The target is LtrA, a group II intron-encoded protein from Streptomyces: MGWGGGRFDDLYNFVADPGFLLVAWDRVRGNKGSRTAGVDGRTARSVEAGQGVEDFLGGLRSQLKDRSFRPLPVRERMIPKAGGKLRRLGIATVTDRVVQASLKLVLEPIFEGLRS

The starting minibinder is: FEHYPKAFQALLDVLAKGSHTVKERIDKKTGNPVRVLTIGDNKIELSRAIRHGRPVLVVKITVVENGETTVYRLILPDNGDVEDQ

Predicted complex (target, then binder):
Amino acid sequence: MGWGGGRFDDLYNFVADPGFLLVAWDRVRGNKGSRTAGVDGRTARSVEAGQGVEDFLGGLRSQLKDRSFRPLPVRERMIPKAGGKLRRLGIATVTDRVVQASLKLVLEPIFEGLRS
Amino acid sequence: FEHYPKAFQALLDVLAKGSHTVKERIDKKTGNPVRVLTIGDNKIELSRAIRHGRPVLVVKITVVENGETTVYRLILPDNGDVEDQ
Repeated sequence: MGWGGGRFDDLYNFVADPGFLLVAWDRVRGNKGSRTAGVDGRTARSVEAGQGVEDFLGGLRSQLKDRSFRPLPVRERMIPKAGGKLRRLGIATVTDRVVQASLKLVLEPIFEGLRS
Repeated sequence: FEHYPKAFQALLDVLAKGSHTVKERIDKKTGNPVRVLTIGDNKIELSRAIRHGRPVLVVKITVVENGETTVYRLILPDNGDVEDQ
């Protein structure tokens, strides 16, 4: 009853948590490639310069809480690999990247035992 | 890539459903640990791998609805990109 792993009653609610979203934002803005926009043309920098981080995250939390958030398609990019061949890479929107980062924070305790 | 939005949405939808249990196992073929989250009839399976020299999170989402089973996969590097299967 009290010991089992799996005392996460609503993992989705943690994804939408304001603290989690703020940490997720900080990780996204610091990643390499953060200057590359997805299909909506936005970057972390353009959010900071325009809408502002507080409004951006508040709006995103609202969309998560009311279940209106919808991931967008990735922008395809071909990048070189060894041997001169190309591989496909998907560039997610900054909004999707923040949600992904928040998801990873929620799932991170589960990861602690996944190292091989 | 064309299934990325649906796969990501499925992950969020499954996480939003009720209580869950967590189990772990070792993939006998790869030796990699797998964490299995079970939420009702649905499952989320998490593992780590290396793709193109980069660590990635591999997510398998199994959705059962009205007796129909759909499986989604996401391969997510740490930097928020999406890897093709």

Every structure and outcome here is a computer prediction, with no binding measured.

What does R35K+E83D do? Binder R35 hydrogen-bonds to the backbone of target I110 and touches L114, while binder E83 forms a salt bridge with target R87. Predicted affinity holds steady, so the starting design remains the reference, the best so far on which each candidate is built. K35 shifts to target F111 and D83 loses the bridge, suggesting that neither polar link is essential.

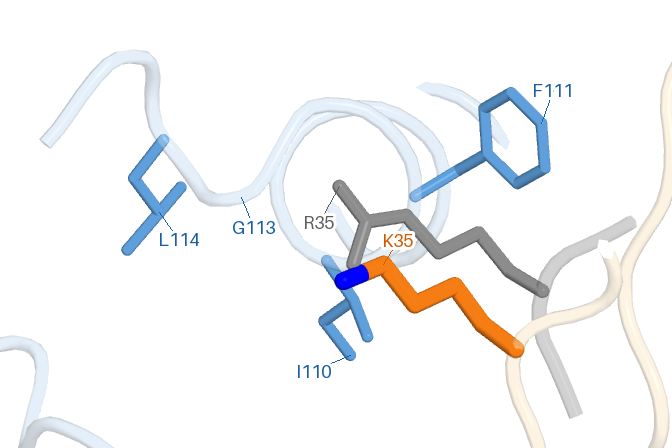
R35K near target I110, F111 and L114, with the old side chain gray, the new one orange and target residues blue. These views use one predicted model apiece and draw its polar contacts as dashes; the discussion ignores those that don't recur across predictions.

How does L12F+H52F fare? Binder L12 sits among target Y12, F69, V99 and L103, and H52 rests against target R87. Predicted affinity falls. F12 additionally reaches target L64 and F52 stays on R87, but binder Y4 loses its hydrogen bond to target D96. A ring at 12 may displace the first helix, though either change could be responsible.

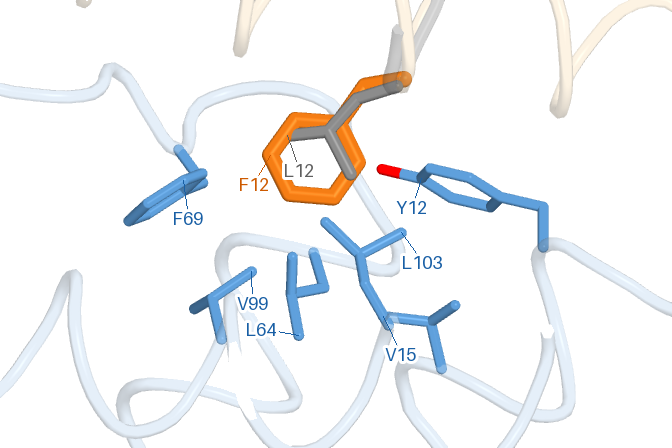
L12F among target Y12, L64, F69, V99 and L103.

What about P5Y+L37I+G80Y? Binder P5 lies along target P71, L72 and P73, L37 touches target I110, and loop residue G80 only skims the surface. The set is predicted to be harmless. Y5 keeps only P71, I37 stays on I110, and Y80 meets target Q100, so gains and losses may cancel.

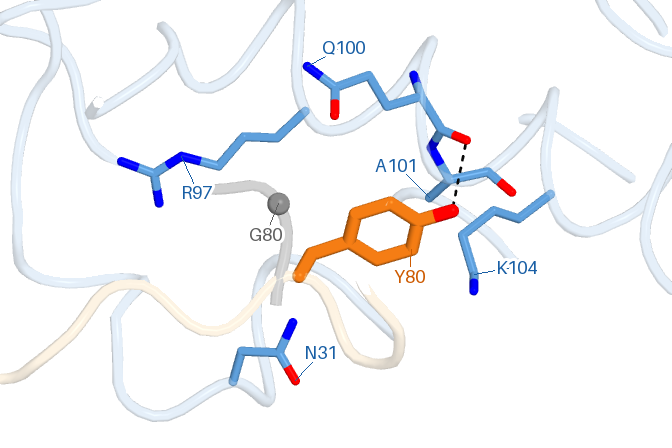
G80Y beside target N31, R97, Q100 and K104.

Does F1Q+L76S+D81N make a difference? Binder F1 spans target V74, E76 and R88 through G90, L76 touches target Q100 and K104, and D81 pairs with target R97. Predicted affinity hardly moves. Q1 retains only R88, S76 grazes K104, and the salt bridge disappears. The contacts do not explain this tolerance.

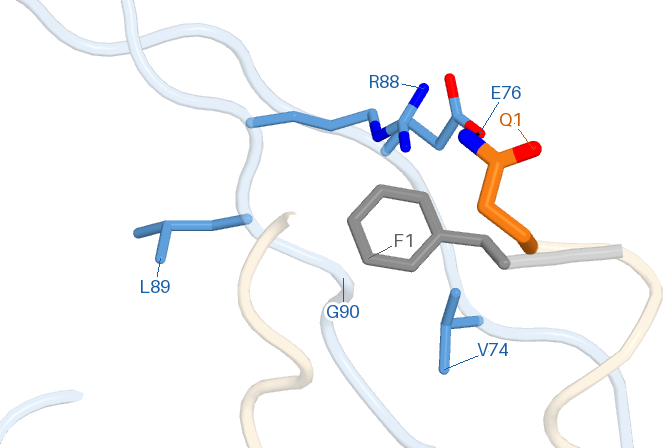
F1Q near target V74, E76 and R88.

What follows from Y4L+L57G+D84I? Binder Y4 touches target V74 and hydrogen-bonds to D96, L57 brushes target K104, and D84 forms a salt bridge with target R88. These changes are predicted to be harmless. All the new residues make only faint contact, but binder L46 and R48 gain interactions with target F111, which may compensate.

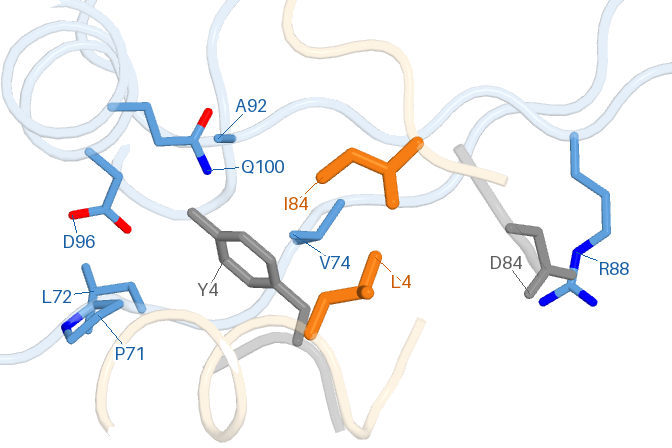
Y4L and D84I with target V74, R88 and D96.

Where does F8I+H52N lead? The ring of binder F8 lies among target P71, D96, V99, Q100 and L103, while H52 meets target R87. Predicted affinity stays level. I8 keeps just P71 and N52 has no lasting partner, so neither ring appears necessary.

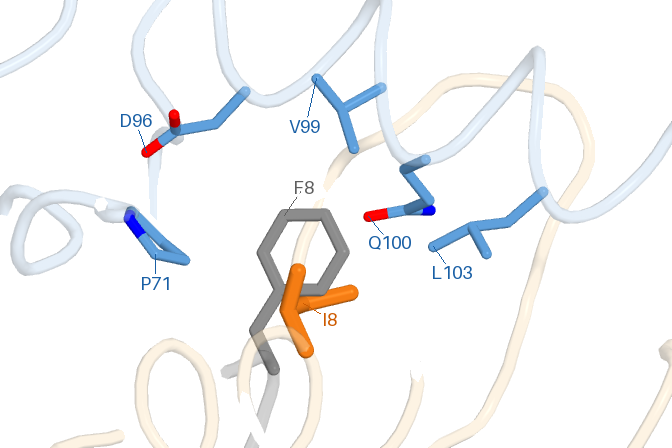
F8I among target P71, V99, Q100 and L103.

And P5V+L12I, both in the first helix? Binder P5 covers target P71 through P73, and L12 occupies the hydrophobic patch around target F69. The pair is predicted to be harmless. V5 keeps target L72 and P73, and I12 keeps target Y12 and F69. Compact nonpolar replacements seem acceptable here.

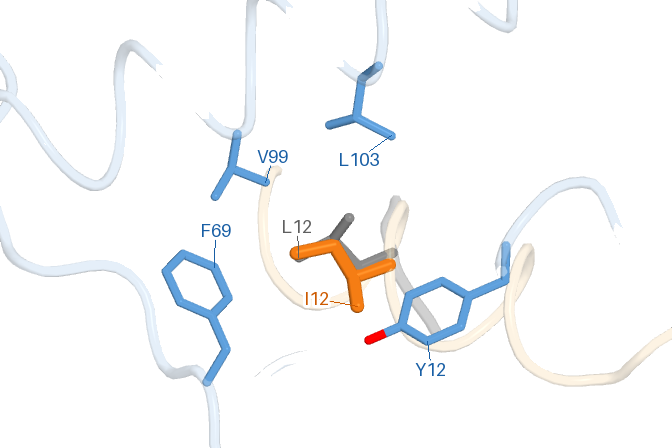
L12I beside target Y12, F69, V99 and L103.

What happens with H20L+L46T, in the binder's strands? H20 touches target G6, F8 and L11 and hydrogen-bonds to the F8 backbone, while L46 leans on target L107 and I110. Predicted affinity rises, and this candidate becomes the reference. L20 pairs backbone to backbone with target F8, and T46 hydrogen-bonds to the backbone of target L107. Either interaction could help seat the binder's sheet.

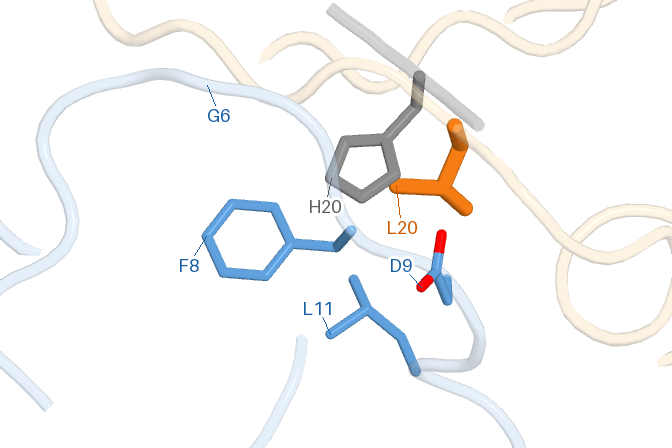
H20L next to target G6, F8 and L11.

How does F1M+E24R+G80M compare? Binder F1 covers the patch around target V74 and R88, E24 hydrogen-bonds to the backbone of target I110 and F111, and G80 grazes target R97. Predicted affinity is about the same. M1 keeps only V74, R24 moves to target L114, and M80 reaches target G33, T36, I91 and R97. The loop's added contact may offset the losses.

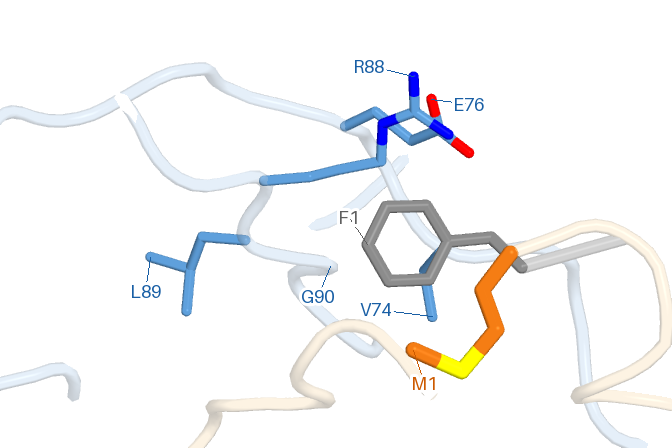
F1M with target V74, E76 and R88.

Does Y4F+P33L matter? In the reference, binder Y4 hydrogen-bonds to target D96 and Q100, and P33 touches target E112. The combination is predicted to be harmless. F4 still rests on target V74, while L33 finds no steady partner. As with Y4L, the tyrosine's hydrogen bonds look dispensable.

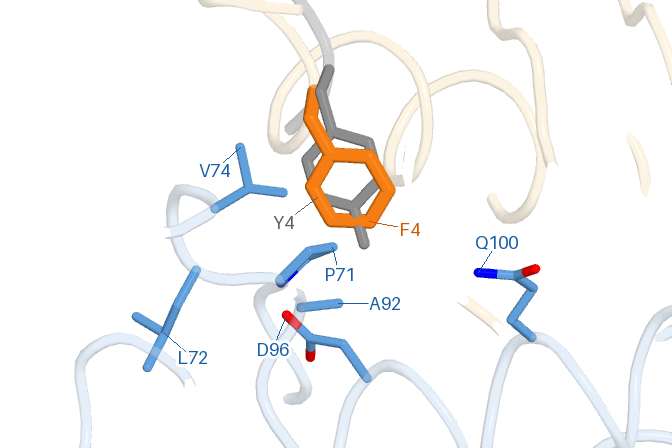
Y4F near target V74, D96 and Q100.

What comes of A16K+I26L+D84Y? Binder A16 sits against target Y12 and R67, while I26 and D84 lightly brush target R115 and R88, respectively. This candidate is predicted to diminish binding. L26 and Y84 make little or no contact. K16 keeps alanine's neighbors but brings a positive charge near target R70, making repulsion a plausible, though unisolated, cause.

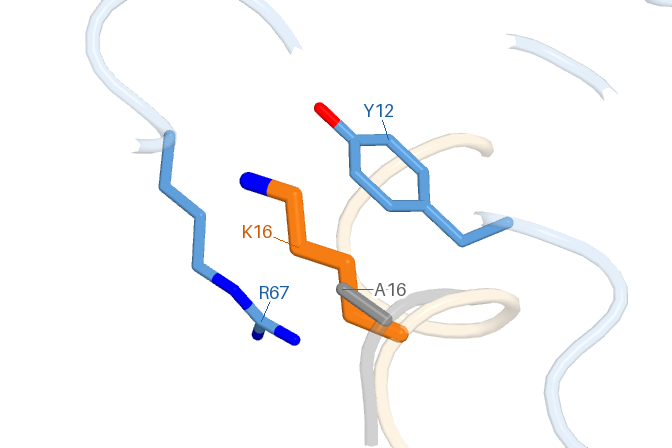
A16K beside target Y12 and R67.

What about F1M+A16G+G80M? Binder F1 again starts on the target's V74 patch, A16 against target Y12 and R67, and G80 just within reach of target R97. The set is predicted to be helpful and becomes the reference. M1 touches target E76, M80 meets target K32, and the G16 backbone hydrogen-bonds to R67. Glycine may allow a closer approach, but it cannot take sole credit, since the earlier neutral candidate with both methionines also carried E24R.

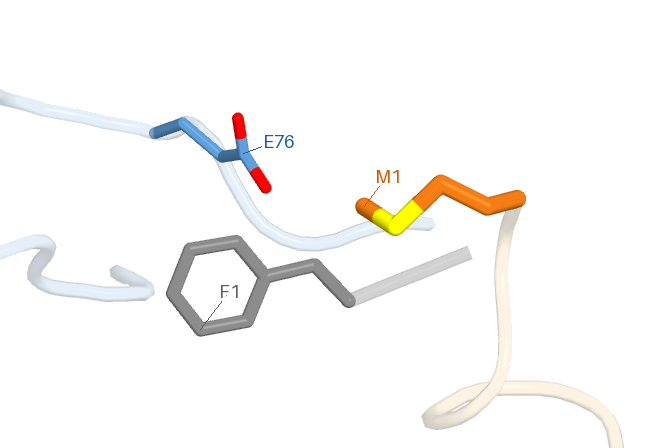
F1M near target E76, with the old binder laid onto the new pose.

How does the interface respond to L20R+E24D+L57Y? Binder L20 pairs with the backbone of target F8, E24 with that of target I110 and F111, and L57 lies against target K104, L107 and E108. Predicted affinity falls sharply. Y57 trades L107 for target F111, R20 and D24 lose those hydrogen bonds, and binder V22 loses its backbone link to target G6. The first strand's weakened pairing is a likely contributor.

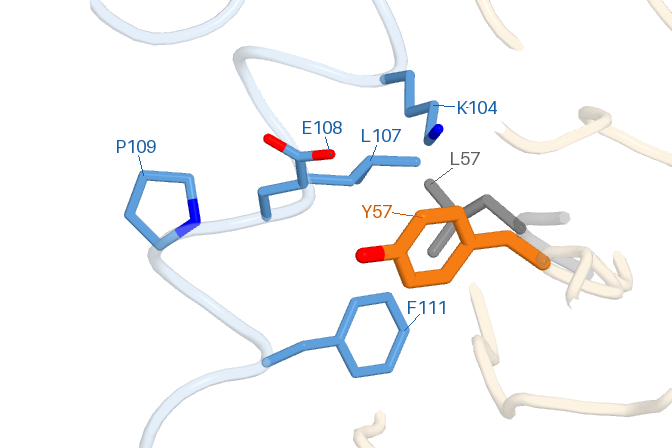
L57Y among target K104, L107, E108 and F111.

What does F8I+P77N bring? Binder F8 contacts a broad patch including target F69, P71 and L103, while P77 skims target Q100 and K104. The pair is predicted to boost binding and is carried into the reference. I8 touches P71 and L103, N77 remains peripheral, and binder Y4, P5 and L12 gain target A92, L72 and V99, respectively. The helix may settle differently, but F8I was neutral earlier with H52N, so P77N or the intervening changes may matter.

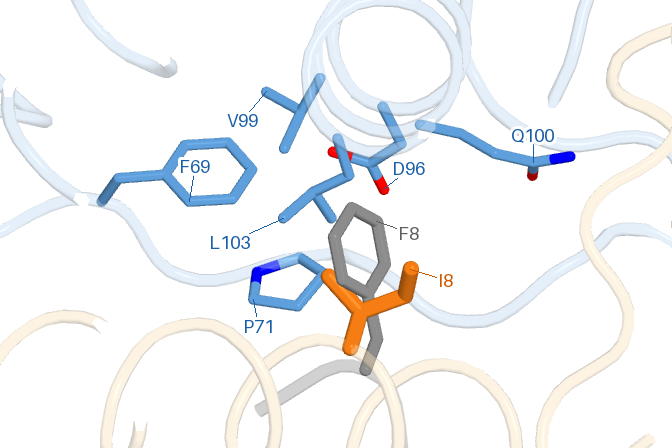
F8I with target F69, P71 and L103.

Where does L20W+T21Y+V82T take the design? Binder L20 and V82 pair with the backbones of target F8 and G90, V82 also touches target V74, and T21 grazes target G6 and R7. These changes are predicted to be very harmful. Yet W20 keeps its pairing, Y21 rests on R7, and T82 still hydrogen-bonds to G90. Lost nonpolar contact and backbone pairing at 82 may contribute, but the contacts do not fully explain so large a drop.

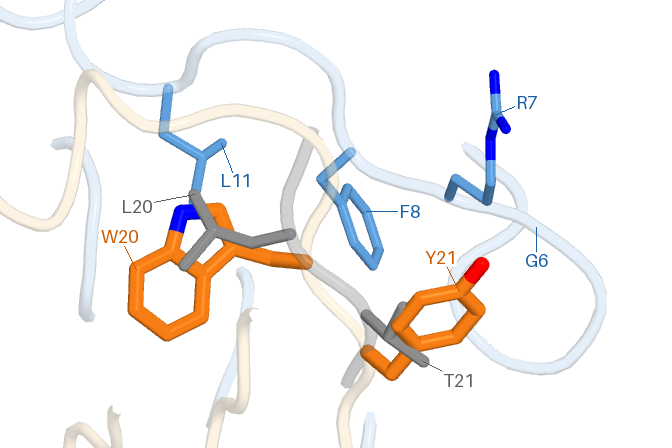
L20W and T21Y beside target G6, R7, F8 and L11.

What is the effect of Y4H+S19L+L37Y? Binder Y4 hydrogen-bonds to target Q100, S19 does so to target R7 and D9, and L37 brushes target L11 and L107. Predicted affinity is essentially unchanged, and the reference stands. H4 preserves the Q100 bond, while Y37 gains one to the L107 backbone, perhaps balancing those lost at 19.

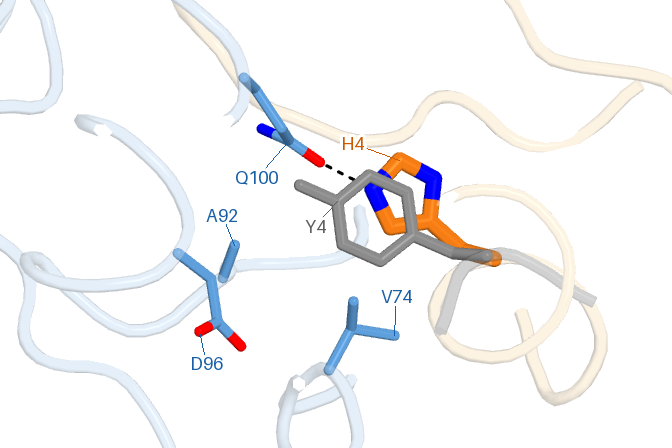
Y4H near target V74, A92 and Q100.

The best design carries F1M+F8I+A16G+H20L+L46T+P77N+G80M, with a confidently modelled interface and predicted binding far better than at the start: MEHYPKAIQALLDVLGKGSLTVKERIDKKTGNPVRVLTIGDNKIETSRAIRHGRPVLVVKITVVENGETTVYRLILNDNMDVEDQ

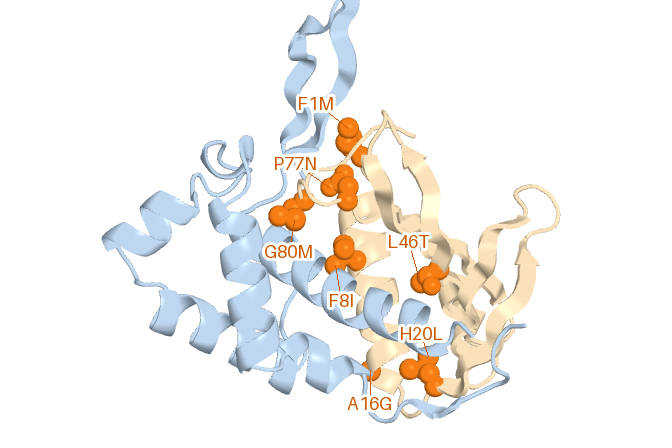
The whole final complex, with the target pale blue, the binder pale orange and side chains that differ from the start as orange spheres.

The predictions favor a binder helix that lays moderately sized nonpolar residues, I8, L11, L12 and L15, across target Y12, F69, P71 and L103, with glycine at 16 beside target R67. They also favor backbone pairing, from binder L20 and V22 to target F8 and G6, and from binder V82 to target G90. Around these sit a small polar T46 against target L107 and a flexible M80 near target R97 and Q100. Binder positions 1, 4 and 5 accept varied side chains.

The predictions disfavor combinations that put an aromatic ring at binder position 12, positive charge at 16, arginine or tryptophan at 20, or threonine at 82. None of these was tested alone, but both of the steepest predicted losses involve the first strand, so its fit against the target deserves particular care.